User: The target is a DUF222 domain-containing protein from Mycobacteriales, and the binder is an antibody Fv. What is the site like?

Target sequence: MKLDLALRELHRSETSLGRRFRRVGERHQADHDVFHLCADLAGWSDDHVRRITEAGTSHGVRLADSPPRIGQVMSSVRKMASVALGRRPEPGLLLLADLRSVYLHAAAVSVDWELLAQGAQAARDTDLLELATQCHPETLRQMEWANTMLKELAPQVLTS

Starting design: VH: QVQLVQSGAEVKKPGSSVKVSCKASGGSSYFTFDSWVRQAPGQGLEWMGRIVPRSGDTNYAQKFQGRVTITADKSTSTAYMELSSLRSEDTAVYYCARDDFDPRKPPANYGFDVWGQGTAVTVSS VL: DIQMTQSPSSLSASVGDRVTITCRASQSVYGLVSWYQQKPGKAPKLLIYAANNLQSGVPSRFSGSGSGTDFTLTITSLQPEDFATYYCQQDDNGRSTFGQGTKVEIK

In silico complex, binder last:
């Protein structure tokens, strides 16, 4: 029963992470490495969402897209207004903030995978345990990428 | 494919230091995590530490903390491992090994898919 | 550092046998377990990564499984070229540990 909650939270958090990666890529198009790599990493989260949805169906759990479309539209509008009102941030600082954001959200997804794995193991649910075993490593790679980029760029950006 | 070519065998006295190089050639890698692994005669593999060449970030096994220094020179595509205060039990073959992160290869790689040929280090009086 | 304990330390088997090697972590790990094959005088070769993913170019008779603390490498039909030493490896936040190895010998 409560494994349903873990699946729903994973569905929500992975959906959000994929959207965040894609937005970071779009915001930093002039950096070809960031643009293309964020698209690829977003694709990993998209695939995880698909797998979570399939696992939900197999376990009698219906999973809706999350977050709501209205929330996503309002978030995008709010971001555009924030940029205009807050003056355009220096590009290096904006990239650091975006990398921090995807790192923290990927870490939250990683915790959600751990919660699912621990619950699945206790329930002897081999299908859900397998799902976590296959997806969690990719979330950890998303975190490692973001952390590495932060460590590479922060000295240059913060001391200039 | 990327190849890792290490520096040649060395014979050292106890208390000295050794610095082994590992040069990458023959391809391109986007993100890598370069580890050093040693193997004493007749023994198993022992992870010593790693560097992320792009950021310079390092992690060391607790056993080697304080004696090992791993560095990388991106301009020459070369990593270095220096082990100080050598003892006879440091006699081993030292490998460099690369985890080549490529997000376009599903599923995501983990593990050392490229290894150097190994460098024999002998510590004797 | 997380310890990885392999079992058995050695085994004897015949061509065609099914071989199972296990690895236990001292604490739960997130499927960041890899398996390597090493022949005498050579560098190790990656077989399996992230618990159950077959490395490119590795024969399908090799498979990996496991989660949490318990991980397994299986060879479903042992071939003459499979007589070697096998190692598991875990990665946790950029720090890694190898198991002590399992030697697979011809009977």
């Amino acid at each position: 029963m409560k494994l349903d909650l873990a699946l729903r939270e994973l569905h929500r958090s992975e959906t959000s992470l994929g959207r965040r990666f894609r937005r970071v890529g779009e915001r930093h198009q002039a950096d070809h490495d960031v643009f293309h790599l964020c698209a690829d990493l977003a694709g990993w989260s998209d695939d995880h969402v698909r797998r979570i949805t399939e696992a939900g169906t197999s376990h009698g759990v219906r999973l809706a897209d999350s977050p709501p479309r209205i929330g996503q539209v309002m978030s995008s509008v709010r971001k555009m207004a924030s940029v205009a009102l807050g003056r355009r941030p220096e590009p290096g600082l904006l990239l650091l903030a975006d990398l921090r954001s995807v790192y923290l959200h990927a870490a939250a997804v990683s915790v959600d995978w751990e919660l699912l794995a621990q619950g699945a193991q206790a329930a002897r649910d081999t299908d859900l345990l397998e799902l976590a075993t296959q997806c969690h490593p990719e979330t950890l790679r998303q975190m490692e990428w973001a952390n590495t980029m932060l460590k590479e760029l922060a000295p240059q950006v913060l001391t200039s | 494919q990327v190849q890792l070519v290490q520096s040649g065998a060395e014979v050292k006295k106890p208390g000295s230091s050794v610095k082994v190089s590992c040069k990458a050639s023959g391809g391109s890698s986007y993100f890598t995590f370069d580890s050093w692994v040693r193997q004493a005669p007749g023994q198993g593999l022992e992870w010593m530490g790693r560097i992320v060449p792009r950021s310079g970030d390092t992690n060391y096994a607790q056993k080697f903390q304080g004696r090992v220094t791993i560095t990388a020179d991106k301009s020459t595509s070369t990593a270095y491992m220096e082990l100080s205060s050598l003892r006879s039990e440091d006699t081993a073959v030292y490998y460099c090994a690369r985890d080549d992160f490529d997000p376009r290869k599903p599923p995501a790689n983990y593990g050392f898919d490229v290894w150097g040929q190994g460098t024999a280090v002998t510590v004797s009086s | 550092d997380i310890q990885m304990t392999q079992s058995p330390s050695s085994l004897s088997a015949s061509v065609g046998d099914r071989v199972t090697i296990t690895c236990r972590a001292s604490q739960s790990v997130y499927g960041l377990v890899s398996w390597y094959q090493q022949k005498p005088g050579k560098a190790p070769k990656l077989l399996i990564y992230a618990a159950n993913n077959l490395q490119s170019g590795v024969p399908s008779r090799f498979s990996g499984s496991g989660s949490g603390t318990d991980f397994t490498l299986t060879i479903t039909s042992l071939q003459p070229e499979d007589f070697a030493t096998y190692y598991c490896q875990q990665d946790d936040n950029g720090r890694s540990t190898f198991g002590q190895g399992t030697k697979v010998e011809i009977k």

Advisor: The site is helical, with tryptophans and leucines among many charged side chains. All structures and binding outcomes here are computed predictions, not measurements. Binder residues carry a VH or VL label and target residues carry none. Numbering runs sequentially along each chain, and the parent is the best design so far.

User: What does VH Tyr30→Phe + VH Phe33→Tyr + VH Phe101→Tyr + VL Tyr30→Phe do?

Advisor: In the parent, VH Tyr30 touches Leu37, VH Phe33 meets Arg141 and Glu144, VH Phe101 lies against Trp44, Arg141 and Trp145, and VL Tyr30 covers Glu114, His136 and Leu140. The mutant is expected to be a weaker binder. VH Phe30 loses steady contact, VH Tyr33 hydrogen-bonds to Arg141, VH Tyr101 loses Trp145, and VL Phe30 keeps the same neighbours. No single substitution can be blamed.

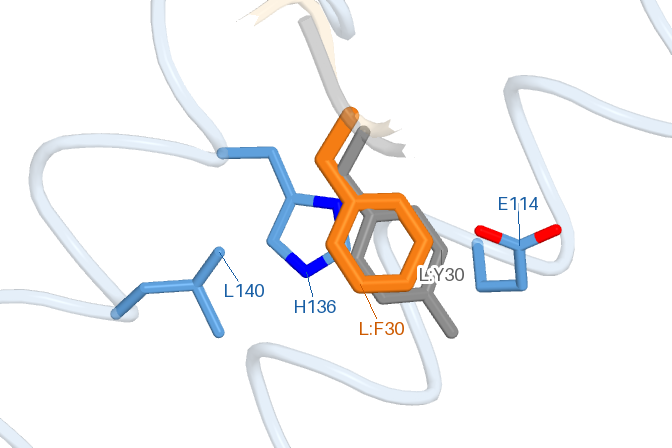
VL Tyr30→Phe beside Glu114, His136 and Leu140, with the old side chain gray, the new one orange and target residues blue. Each close-up shows one of several predicted models, with close polar atoms joined by dashes; the discussion ignores those that don't recur across predictions.

User: And VL Gly31→Asn?

Advisor: This CDR-L1 glycine grazes Thr133 and Pro137. The substitution is predicted to be severely damaging. The mutant has no reliable placement on the target, so contacts cannot explain it. A side chain may be hard to accommodate here in this parent.

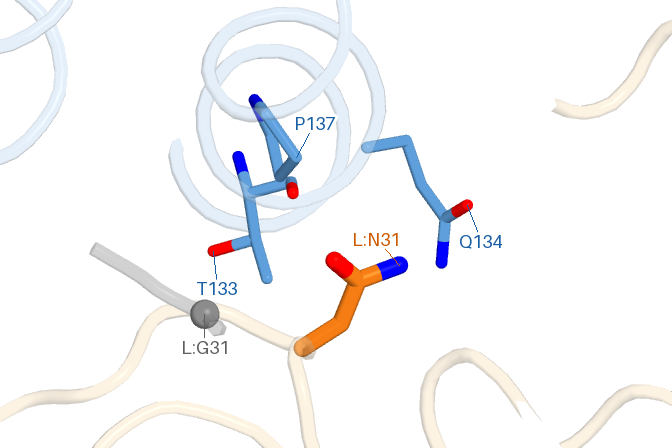
VL Gly31→Asn with Thr133, Gln134 and Pro137.

User: What about VH Val52→Tyr?

Advisor: The valine, in CDR-H2, just brushes Thr148. A much weaker binder is expected. No trustworthy complex emerges, perhaps because the large ring needs more room than the position offers.

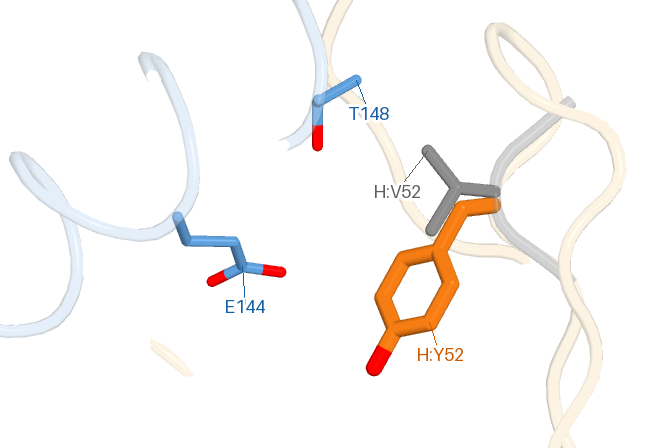
VH Val52→Tyr near Glu144 and Thr148.

User: How does VH Tyr30→Ser fare?

Advisor: This CDR-H1 tyrosine rests on Leu37. Serine is predicted to be tolerated, with no gain, so the parent stays. It makes only glancing contact with Asp33, suggesting that the ring's contact with Leu37 contributes little in this parent.

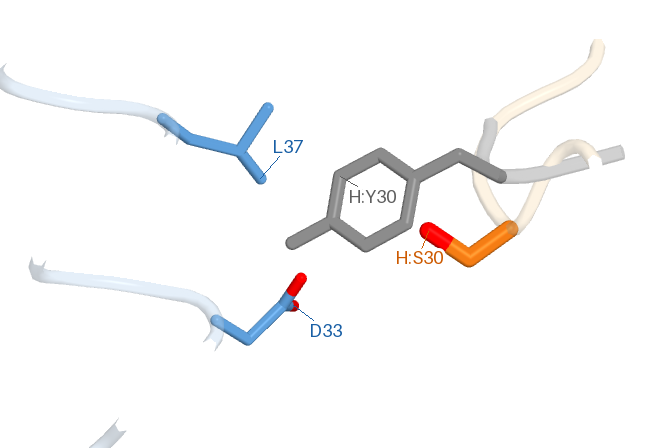
VH Tyr30→Ser with Asp33 and Leu37.

User: And VL Tyr30→Asn?

Advisor: That ring spans Glu114, His136 and Leu140. Predicted binding is about unchanged, and tyrosine stays. Asparagine touches only His136, so the broader coverage appears dispensable here.

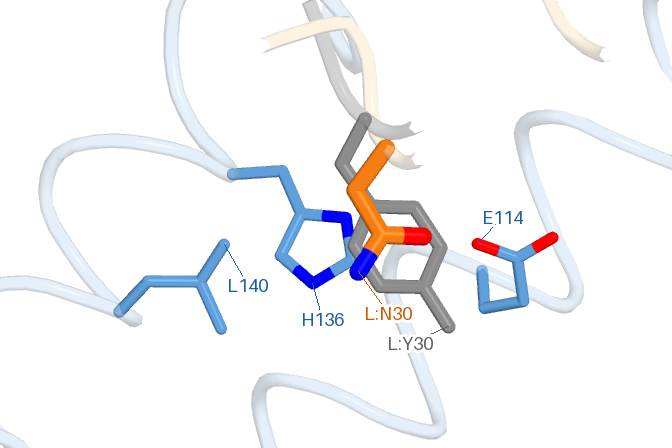
VL Tyr30→Asn beside Glu114, His136 and Leu140.

User: What happens with VH Tyr110→Pro?

Advisor: This CDR-H3 tyrosine lies against Pro137 and Arg141 and hydrogen-bonds to the target backbone there. Proline is predicted to be highly damaging, leaving no dependable binding arrangement. It lacks the aromatic ring and hydroxyl and restricts the loop's backbone, any of which could matter.

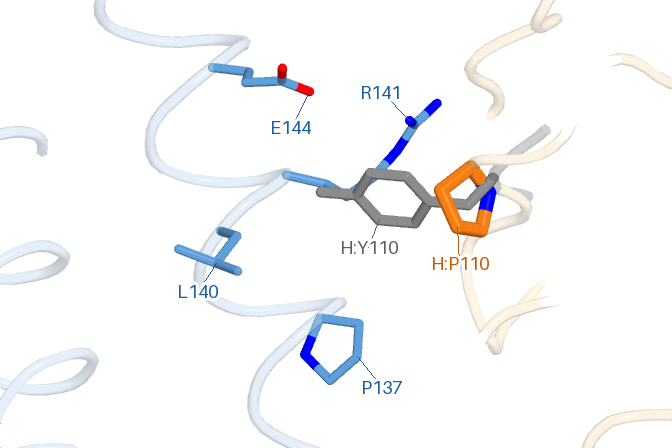
VH Tyr110→Pro with Pro137, Leu140, Arg141 and Glu144.

User: What about VH Phe31→Ile?

Advisor: The phenylalanine, in CDR-H1, contacts Trp145, Thr148 and Met149. The substitution is predicted to be advantageous, and this mutant becomes the parent. Isoleucine keeps Trp145 and Thr148, VH Tyr30 now touches and hydrogen-bonds to Trp145, and VH Ser55 reaches Thr148. The smaller side chain may let its neighbours settle closer, outweighing the backbone hydrogen bonds lost from VH Pro103 to Trp44 and VH Ala108 to Glu138.

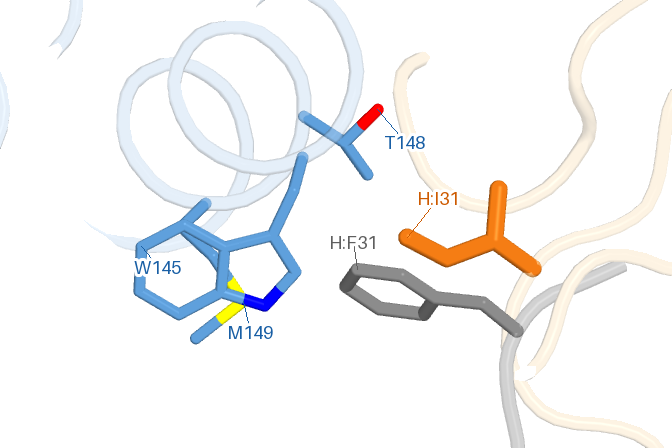
VH Phe31→Ile beside Trp145, Thr148 and Met149.

User: And VH Arg104→Lys?

Advisor: In the new parent, this CDR-H3 arginine forms a salt bridge with Asp33 and touches Leu37. Lysine is predicted to be tolerated, but is not carried forward. It only skims Asp40, while VH Tyr110 trades its hydrogen bond to Pro137 for one to Glu144. The salt bridge seems to be optional.

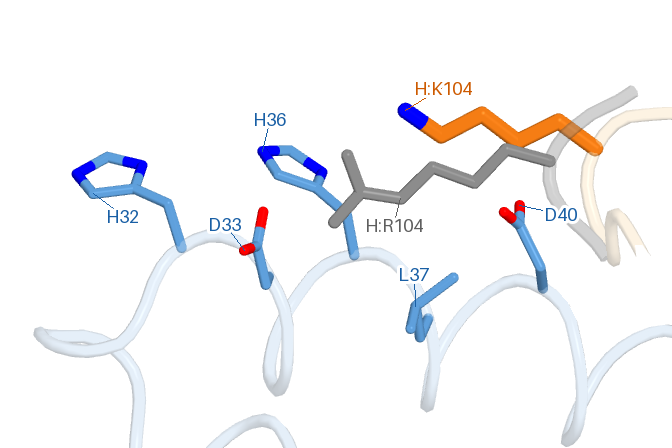
VH Arg104→Lys with His32, Asp33, His36, Leu37 and Asp40.

User: How does VH Asp99→Glu fare?

Advisor: This CDR-H3 aspartate pairs with Arg141. The mutant is expected to be a stronger binder and becomes the parent. Glutamate makes the same salt bridge, so the contacts do not explain the gain, though its extra methylene may allow better geometry.

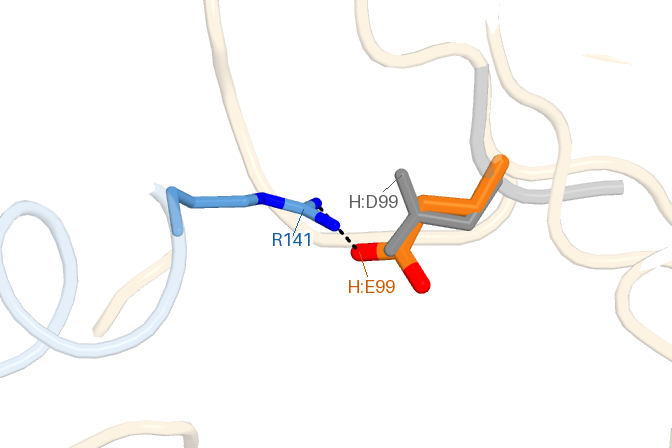
VH Asp99→Glu facing Arg141.

User: What does VH Ile31→Leu + VH Val52→Ile + VH Glu99→Asp + VL Val29→Ile do?

Advisor: VH Ile31 currently touches Thr148 and VH Glu99 pairs with Arg141, while neither valine has a steady target contact. The combination is predicted to be strongly damaging. VH Leu31 contacts Trp145 and Thr148, VH Ile52 grazes Glu144 and Thr148, VH Asp99 keeps the salt bridge, and VL Ile29 stays off the target. VH Asp57 loses its hydrogen bond to Asn147. Reverting to aspartate probably contributes, but its share cannot be separated.

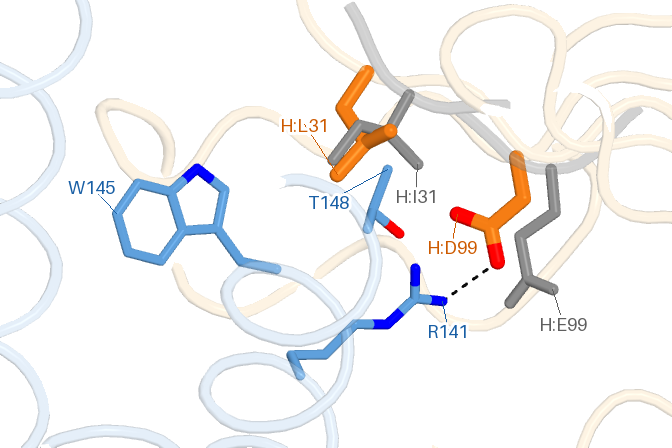
VH Ile31→Leu + VH Glu99→Asp with Arg141, Trp145 and Thr148.

User: And VH Phe33→Trp + VH Glu99→Tyr + VL Gly31→His + VL Asn52→Pro?

Advisor: VH Phe33 sits against Arg141 and Glu144, VH Glu99 pairs with Arg141, VL Gly31 brushes Thr133, and VL Asn52 hydrogen-bonds to Glu130. This mutant is expected to be a far weaker binder, and it cannot be placed reliably. Losing the acid while adding bulk around Arg141 is one plausible cause, though the VL substitutions could also be responsible.

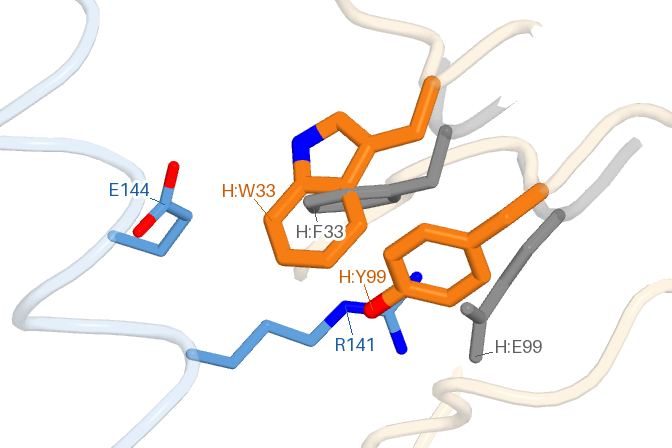
VH Phe33→Trp + VH Glu99→Tyr near Arg141 and Glu144.

User: What about VH Tyr110→Asn?

Advisor: The tyrosine still contacts Pro137 and Arg141, with a hydrogen bond to the Pro137 backbone. Asparagine is predicted to be damaging. It hydrogen-bonds to Arg141, but VH Asn109 loses its backbone bond to that residue and VH Pro103 comes off Trp44. A small polar group apparently cannot replace the ring's packing.

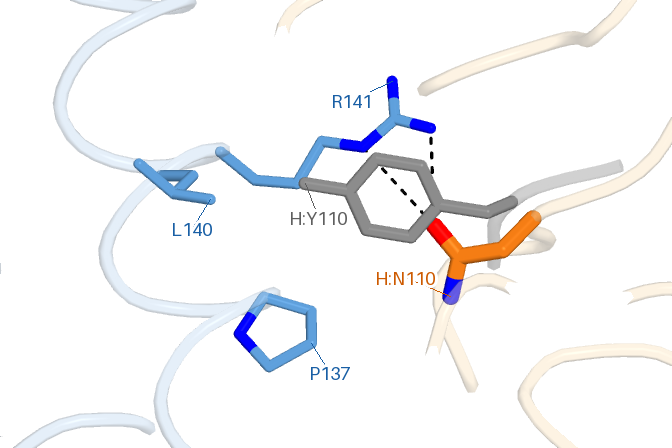
VH Tyr110→Asn with Pro137, Leu140 and Arg141.

User: What happens with VH Phe101→Glu?

Advisor: This CDR-H3 ring lies among Trp44, Arg141 and Trp145. The substitution is predicted to be severely damaging, and no convincing complex forms. Although glutamate could in principle pair with Arg141, it probably pays heavily to shed water beside two tryptophans, and it offers no aromatic surface.

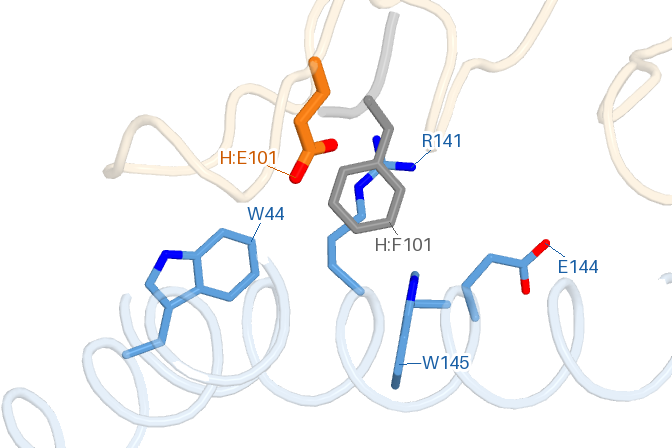
VH Phe101→Glu among Trp44, Arg141, Glu144 and Trp145.

User: And VH Ala108→Gly?

Advisor: This CDR-H3 alanine rests on Trp44. A weaker binder is expected. Glycine merely grazes Glu138, which VH Pro107 now contacts, and the salt bridge from VH Arg104 to Asp33 disappears. Removing the methyl group likely costs packing and loosens the loop.

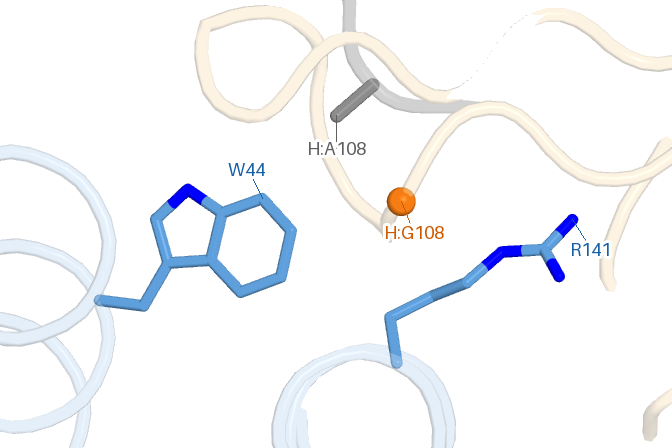
VH Ala108→Gly beside Trp44 and Arg141.

User: How does VH Tyr110→Arg fare?

Advisor: The parent's ring lies on Pro137 and Arg141, bonded to the Pro137 backbone. Arginine is predicted to be highly damaging. It finds no steady contact, and although VH Pro103 and VH Ala108 gain interactions, VH Tyr30 loses Trp145 and VH Arg104 loses Asp33. Repulsion from Arg141 may compound the loss of the ring.

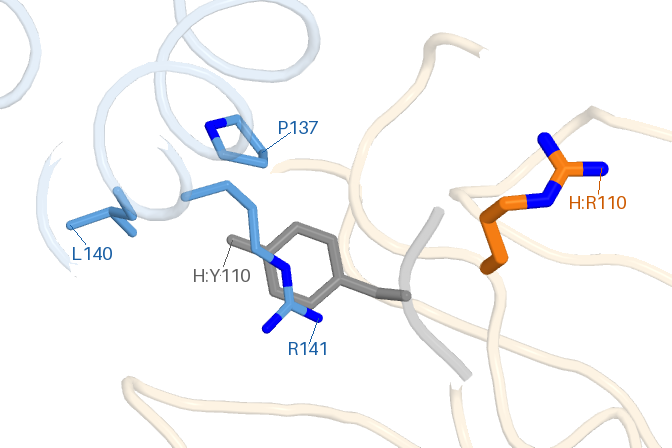
VH Tyr110→Arg with Pro137, Leu140 and Arg141.

User: What does VH Pro106→Arg + VL Gly31→Asn + VL Asp92→Tyr + VL Asn93→Leu do?

Advisor: VL Gly31 brushes Thr133, and the other three have no steady target contact. The combination is predicted to be advantageous and becomes the parent. In CDR-H3, VH Arg106 lies against Trp44 and forms salt bridges with Asp47 and Glu138, despite nearby Arg51. In CDR-L3, VL Tyr92 and VL Leu93 both cover Leu140. VL Asn31 meets Thr133, and VL Tyr30 shifts from Leu140 toward Ala132 and Thr133, hydrogen-bonding to Glu114.

The new charge pairs and hydrophobic cover plausibly outweigh bonds lost from VH Arg104 to Asp33 and VH Asn109 to Arg141, but no substitution earns the credit alone. VL Gly31→Asn by itself is predicted to be severely damaging in the starting design, so its effect seems to depend on its surroundings.

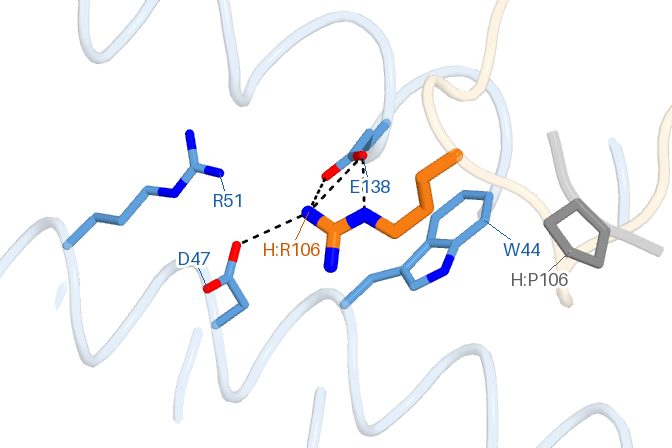
VH Pro106→Arg with Trp44, Asp47, Arg51 and Glu138, the old binder laid onto the new pose.

User: And VH Ser55→Asn?

Advisor: This CDR-H2 serine touches Thr148 and Lys151. The mutant is expected to be a weaker binder. Asparagine hydrogen-bonds to the Thr148 backbone and contacts Lys151 and Glu152, but VH Phe33 loses Arg141, VH Arg54 loses Thr148, and VH Asp57 loses Asn147. The larger side chain may displace its neighbours.

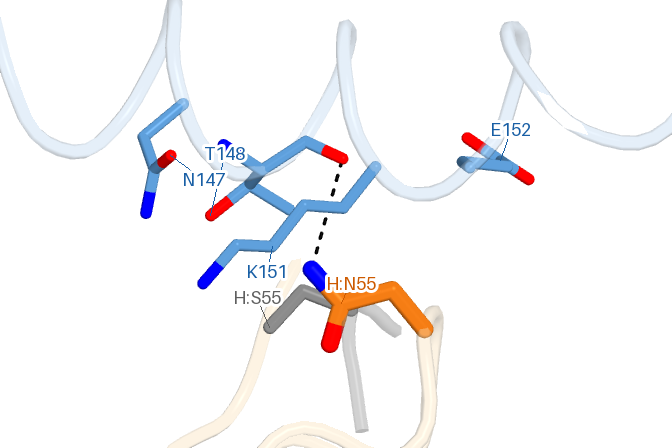
VH Ser55→Asn near Asn147, Thr148, Lys151 and Glu152.

User: Which design is best overall?

Advisor: It carries VH Phe31→Ile + VH Asp99→Glu + VH Pro106→Arg + VL Gly31→Asn + VL Asp92→Tyr + VL Asn93→Leu. It is expected to be a much stronger binder than the start, and its interface is modelled with confidence.

Final design: VH: QVQLVQSGAEVKKPGSSVKVSCKASGGSSYITFDSWVRQAPGQGLEWMGRIVPRSGDTNYAQKFQGRVTITADKSTSTAYMELSSLRSEDTAVYYCAREDFDPRKRPANYGFDVWGQGTAVTVSS VL: DIQMTQSPSSLSASVGDRVTITCRASQSVYNLVSWYQQKPGKAPKLLIYAANNLQSGVPSRFSGSGSGTDFTLTITSLQPEDFATYYCQQDYLGRSTFGQGTKVEIK

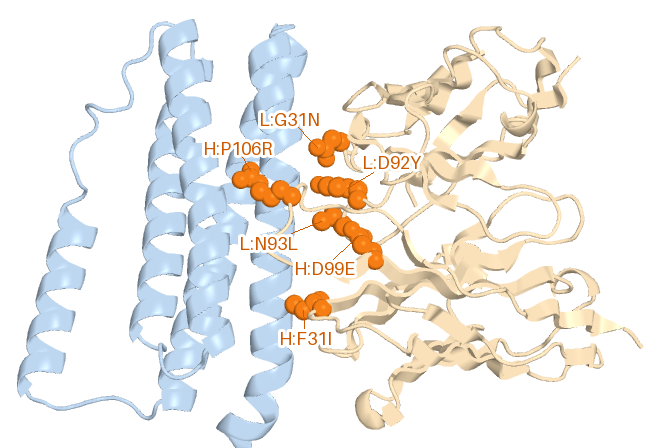
The final complex, with the target pale blue, the binder pale orange and side chains that differ from the start as orange spheres.

User: What does this target want from a binder?

Advisor: The predictions favor a core built around Trp44, Arg141 and Trp145: phenylalanine at VH 101, glutamate over aspartate at VH 99, and alanine over glycine at VH 108. Near Thr148, they favor isoleucine over phenylalanine at VH 31 and compact residues at VH 52 and VH 55. Tyrosine at VH 110 beats every replacement tried, although it is not among the final design's steady contacts.

Around that core, the favored design matches charges, with VH Arg50 against Glu144, VH Arg54 against Glu152, VH Asp57 against Lys151, and VH Arg106 against Asp47 and Glu138. It also covers Leu140 with hydrophobic side chains at VL 92 and VL 93. None of these is tested singly. VH 30, VH 104 and VL 30 each tolerate a substitution in an earlier parent.

The predictions argue against acid at VH 101, proline, arginine or asparagine at VH 110, and a large ring at VH 52. They also disfavor gaining a hydrogen bond at the cost of the packing around it.